The target is a catechol 2,3-dioxygenase-like lactoylglutathione lyase family enzyme from Actinoplanes.

Target sequence: MRIRRISWLGVKTDSYQETRDFFADVAGLDVAYEKPDFAVFRMADGDLLEVFGPDADDPPEQFAAEKVVAGLLVDDIDEATATLRAAGIELLGPQQSGSDGYRWQHFRLPDGKVFELSTGPGAD

Starting minibinder: SKYMTLQELLRKYLYEYFARFRGEALAEEARSVSDDELEKLAKKHALEIRAEYRAAKAAGLAESEEGKLLEDVLEYISIIDRQRRRRNQ

All structures and binding effects described here are computed, so however reasonable they look, none is a measurement.

The first design, A46G, is predicted to be neutral. In helix 3 of the binder, A46 rests against the target loop residues S99 and D100, which glycine only grazes. The methyl group apparently contributes little, and the starting sequence remains the baseline.

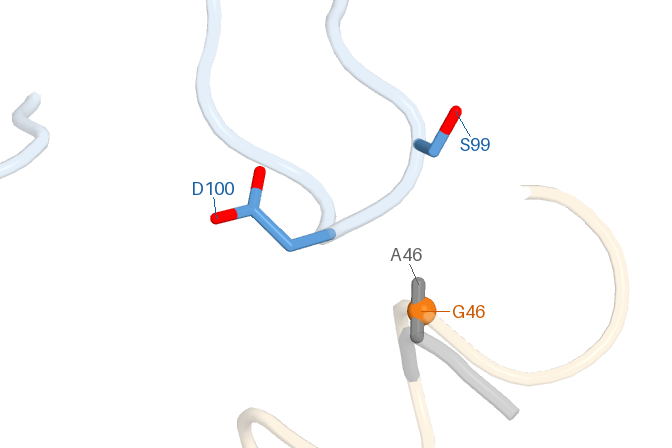
A46G beside target S99 and D100, with the old side chain in gray, the new residue in orange and the target's residues in blue. In every panel, a dashed line is a polar contact in that particular model; the text follows the consensus of the predictions, so the two can differ.

Q83A, in helix 4, is predicted to bind far worse. The glutamine hydrogen bonds to target D58, and with alanine the binder has no reliable placement on the target. Losing that polar link is a plausible cause, although there are no trustworthy new contacts to check this against. Q83 stays.

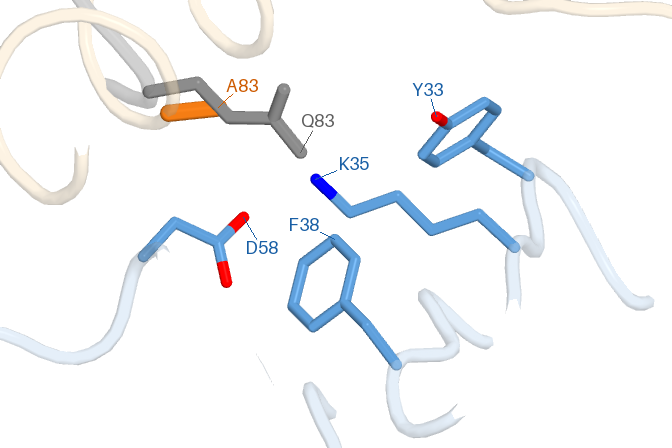
Q83A overlaid on the baseline's pose, with target Y33, K35, F38 and D58.

With R54E, in helix 3, the modelled interaction gets stronger. Neither side chain does much directly: arginine skims target D124, and glutamate skims P121 and G122. Elsewhere, binder E75 settles against target R42, while binder R82 loses its packing with Y102 and binder R87 its salt bridge to D57. These mixed changes do not clearly explain the gain. R54E enters the baseline.

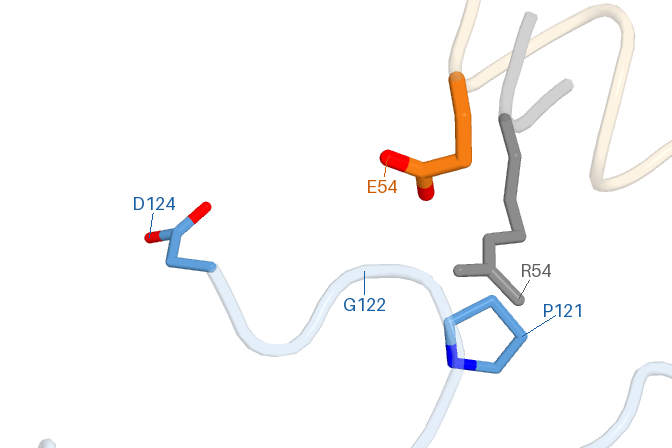
R54E near target P121, G122 and D124.

The calculation disfavors R50H, one turn back along the same helix. R50 lies against target D100 and P121 and forms a salt bridge with D100. Histidine keeps only the proline contact, and binder E75 also loses its packing with target R42. A shorter, mostly uncharged side chain probably cannot replace arginine as a partner for the aspartate, so R50 is retained.

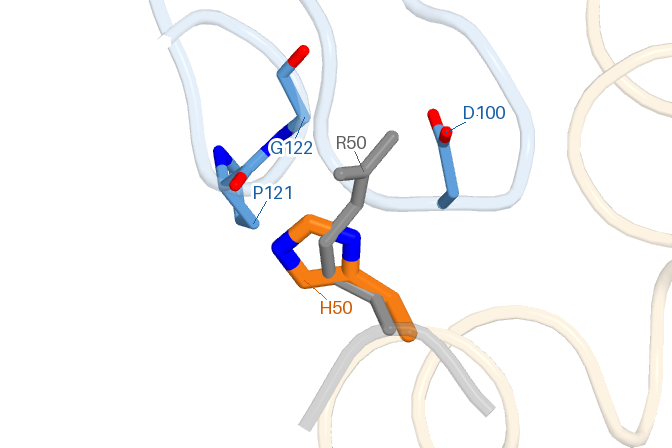
R50H with target D100, P121 and G122.

I79Y leaves predicted binding about where it was. From helix 4, I79 meets a hydrophobic patch formed by Y33, V40 and L48 on the target's strands. Tyrosine covers the same patch and reaches A32 too. Binder S78 gains contacts with target Y102, but binder E75 loses packing with R42 and L48. There seems to be room for a ring without any net reward, and the baseline keeps isoleucine.

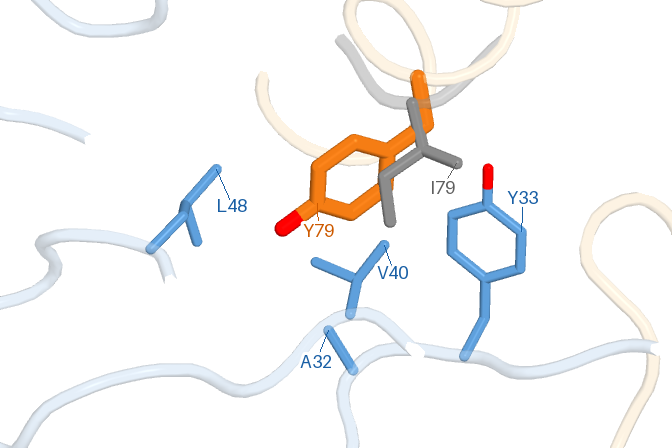
I79Y among target A32, Y33, V40 and L48.

E54D is likewise neutral in the calculation. Shortening the acid by one methylene removes its faint contact with target P121 and G122, leaving no consistent partner. This suggests that the benefit of R54E has more to do with charge, or with removing arginine, than with a particular contact. E54 carries on.

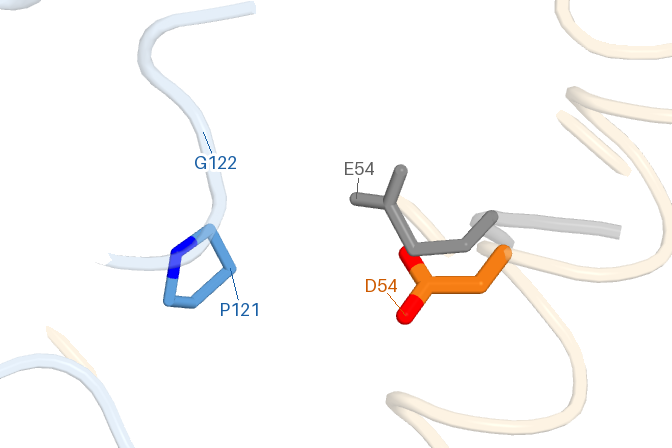
E54D next to target P121 and G122.

For L74Y, in helix 4, the modelled interaction gets much weaker. Leucine only brushes target D100, yet the tyrosine design yields no dependable bound arrangement. The larger ring may crowd the target loop or disturb the binder's own helix packing, but the contacts cannot settle that. The substitution is dropped.

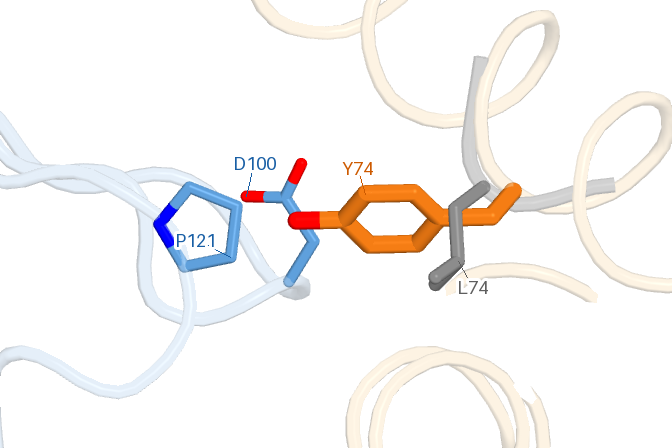
L74Y alongside target D100 and P121.

R85A, near the end of helix 4, is predicted to be beneficial. Arginine leans on target Q96 and W104 and hydrogen bonds to the backbone of S97. Alanine gives up that bond but keeps both packing partners, and binder R82 gains a hydrogen bond to target Y102. A methyl group may be all this spot needs, without the cost of immobilizing a long, charged side chain. This design becomes the baseline.

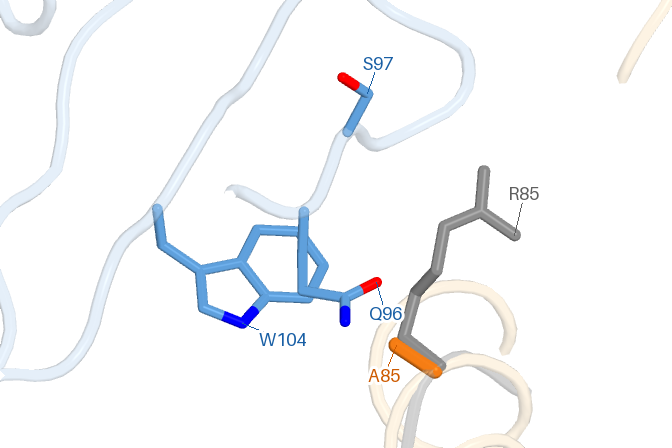
R85A facing target Q96, S97 and W104.

The calculation favors E75T, in the middle of helix 4. Glutamate packs against target R42 and L48 and forms a salt bridge with R42. Threonine hydrogen bonds to that arginine instead, and binder D72 takes over the salt bridge, while the bond from binder R82 to target Y102 is lost. Sharing R42 between two short side chains may suit the geometry better. T75 is carried forward.

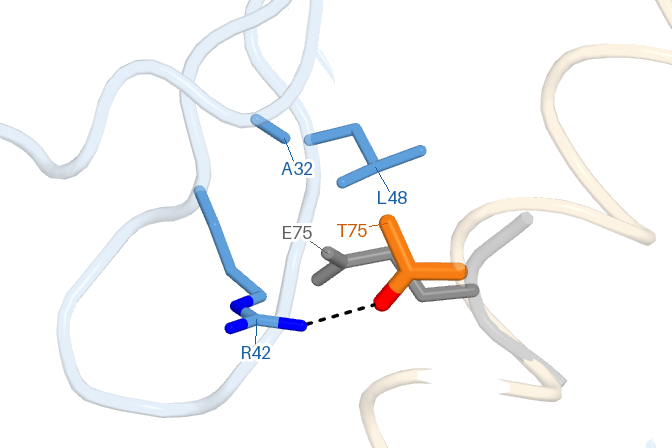
E75T with target A32, R42 and L48.

S78R, a turn further along, is predicted to bind better. Serine hardly reaches target L48, whereas arginine extends to lie against Y102 and form a salt bridge with D100. Length and charge probably both help, since arginine can pack along an aromatic ring while its tip pairs with a carboxylate. R78 joins the baseline.

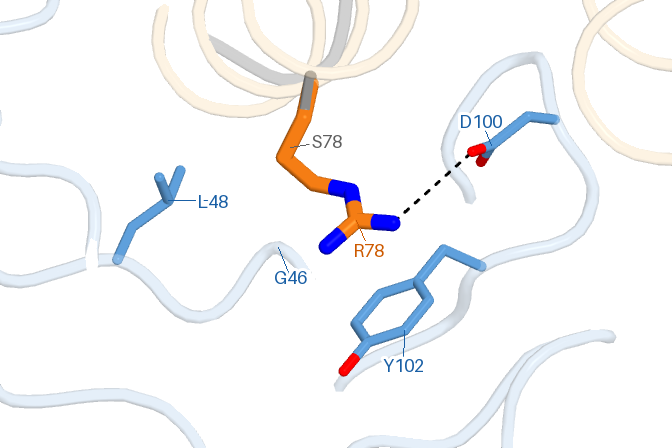
S78R amid target G46, L48, D100 and Y102.

Back in helix 3, L47M makes no appreciable difference to the modelled interaction. Leucine and methionine both sit against target D100, so these similarly sized nonpolar residues appear interchangeable here. Leucine stays.

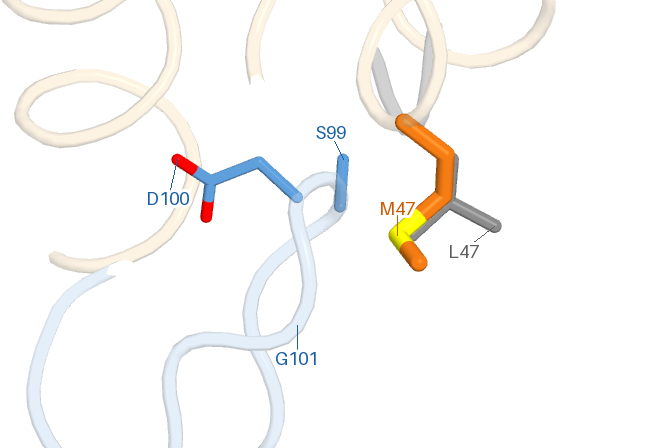
L47M by target S99, D100 and G101.

D72Y, in helix 4, is predicted to be neutral. The salt bridge to target R42 gives way to tyrosine packing against the same residue. Binder Y53 also picks up a hydrogen bond to target D45, and binder E71 a contact with G46. These gains may offset the lost charge pair, and the baseline is unchanged.

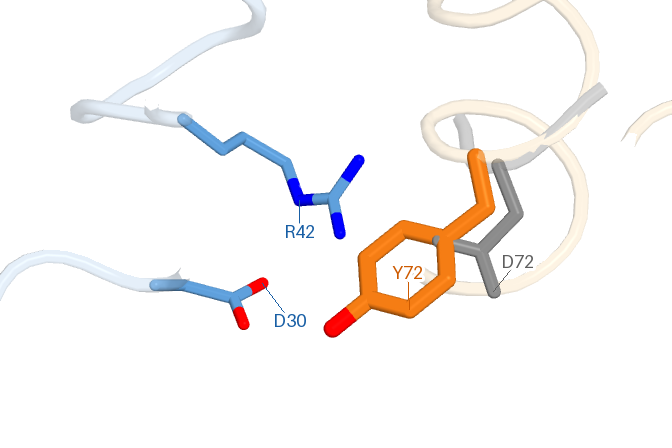
D72Y near target D30 and R42.

The neighboring charge reversal, E71K, is neither favored nor disfavored by the calculation. Glutamate makes only glancing contact with target R42, D45 and G46, and lysine does the same with R42 and G46. Neither charge seems to find a useful partner, so lysine is not adopted.

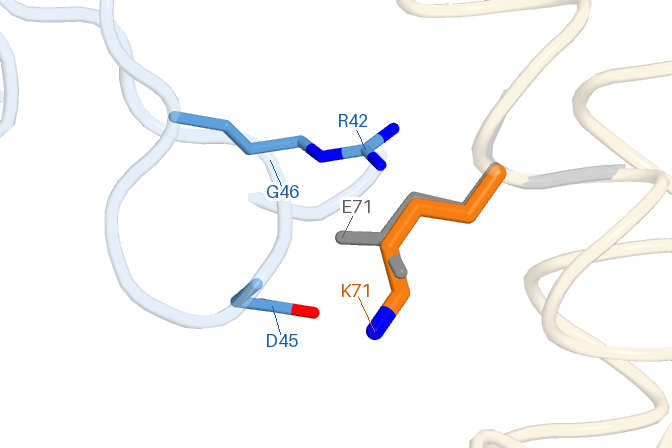
E71K with target R42, D45 and G46.

E71L makes the modelled interaction stronger. Leucine packs against the target loop at D45 and G46, which glutamate scarcely reaches. On the binder's helix 3, Y53 now hydrogen bonds to D45 and K57 rests against it, while further away binder R86 gains a bond to the backbone of target D58. Given the lysine result, nonpolar packing is a likelier explanation than simply removing a negative charge. The baseline takes on L71.

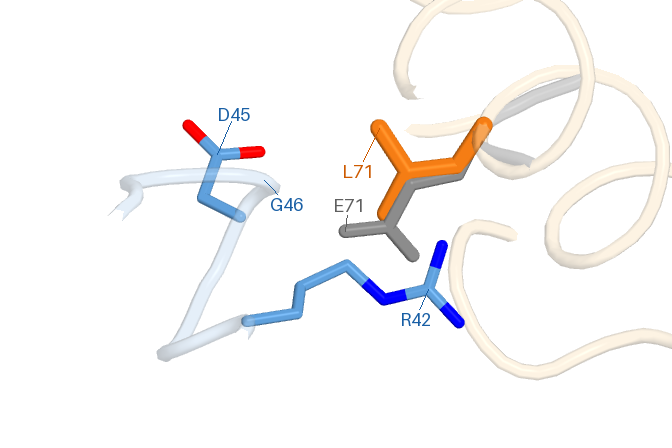
E71L beside target R42, D45 and G46.

With D72R, predicted binding is about the same. Aspartate's salt bridge to target R42 is replaced by one from arginine to target D30. The new side chain also lies against R42, bringing two positive charges close, and the hydrogen bonds from binder T75 to R42 and binder R86 to D58 disappear. Gains and losses plausibly cancel, and D72 is kept.

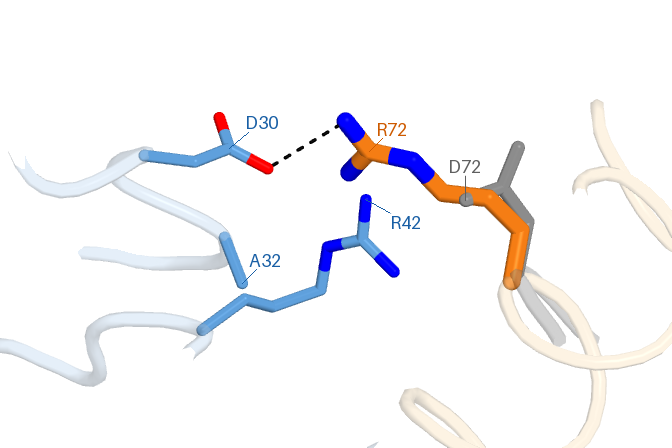
D72R among target D30, A32 and R42.

Y53V, in helix 3, is predicted to be deleterious. Tyrosine hydrogen bonds to target D45, while valine makes no lasting contact with the target. Binder K57 trades its salt bridge and packing with D45 for a backbone hydrogen bond, and binder L71 loses touch with D45. Binder D81 also ends up near the like-charged target D100, though binder Q83 gains packing with F38. Tyrosine appears to organize several contacts around D45, and it stays.

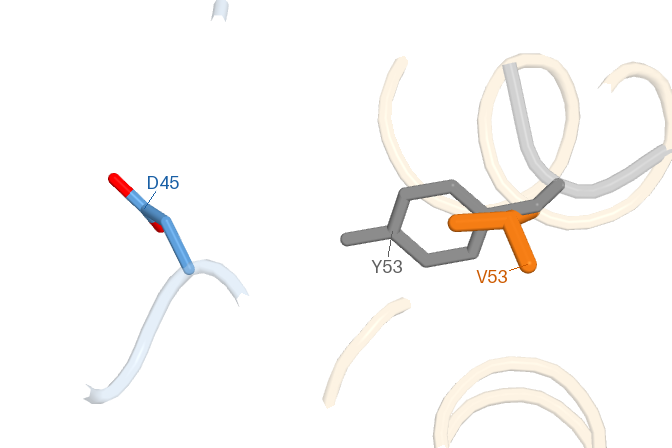
Y53V and target D45.

The best design overall is R54E+E71L+E75T+S78R+R85A. It is predicted to bind far better than the starting minibinder, and its interface is modelled with confidence.

Final sequence: SKYMTLQELLRKYLYEYFARFRGEALAEEARSVSDDELEKLAKKHALEIRAEYEAAKAAGLAESEEGKLLLDVLTYIRIIDRQRARRNQ

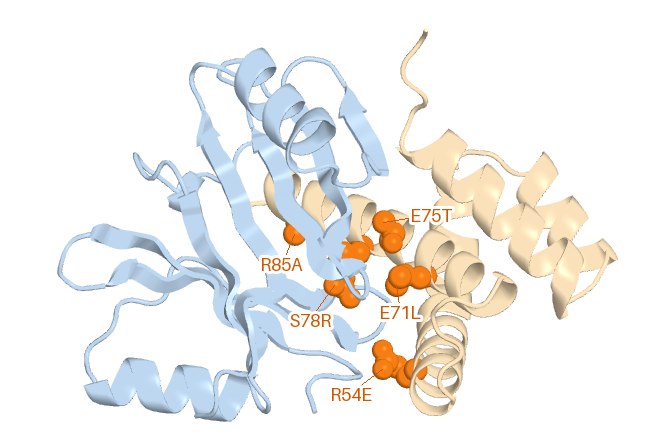
The whole final complex, with the target in pale blue, the binder in pale orange and side chains that differ from the start as orange spheres.

For this target, the predictions favor a binder that covers a small hydrophobic patch and pairs with the charged residues around it. Binder L6, L9 and I79 cover target Y33, with I79 also reaching V40. Arginines serve the acidic sites: binder R50 and R78 pair with target D100, binder R82 with E50 and E116, and binder R86 with E50, although positions 82 and 86 are never varied. At the target's D45 loop, the preferred binder residues are a nonpolar L71 and a hydrogen-bonding Y53, supported by K57. The calculation also prefers a short polar threonine at binder position 75 facing target R42, a small alanine at 85 against target Q96 and W104, and an acid over arginine at 54.

Binder positions 46, 47, 72 and 79 tolerate the substitutions tried, with no predicted gain. The changes the predictions argue against are histidine for R50, valine for Y53 and, above all, alanine for Q83 or a bulky tyrosine for L74. Those last two positions have little direct contact with the target in the final model, so a sparse set of contacts is not enough reason to treat a position as free to change.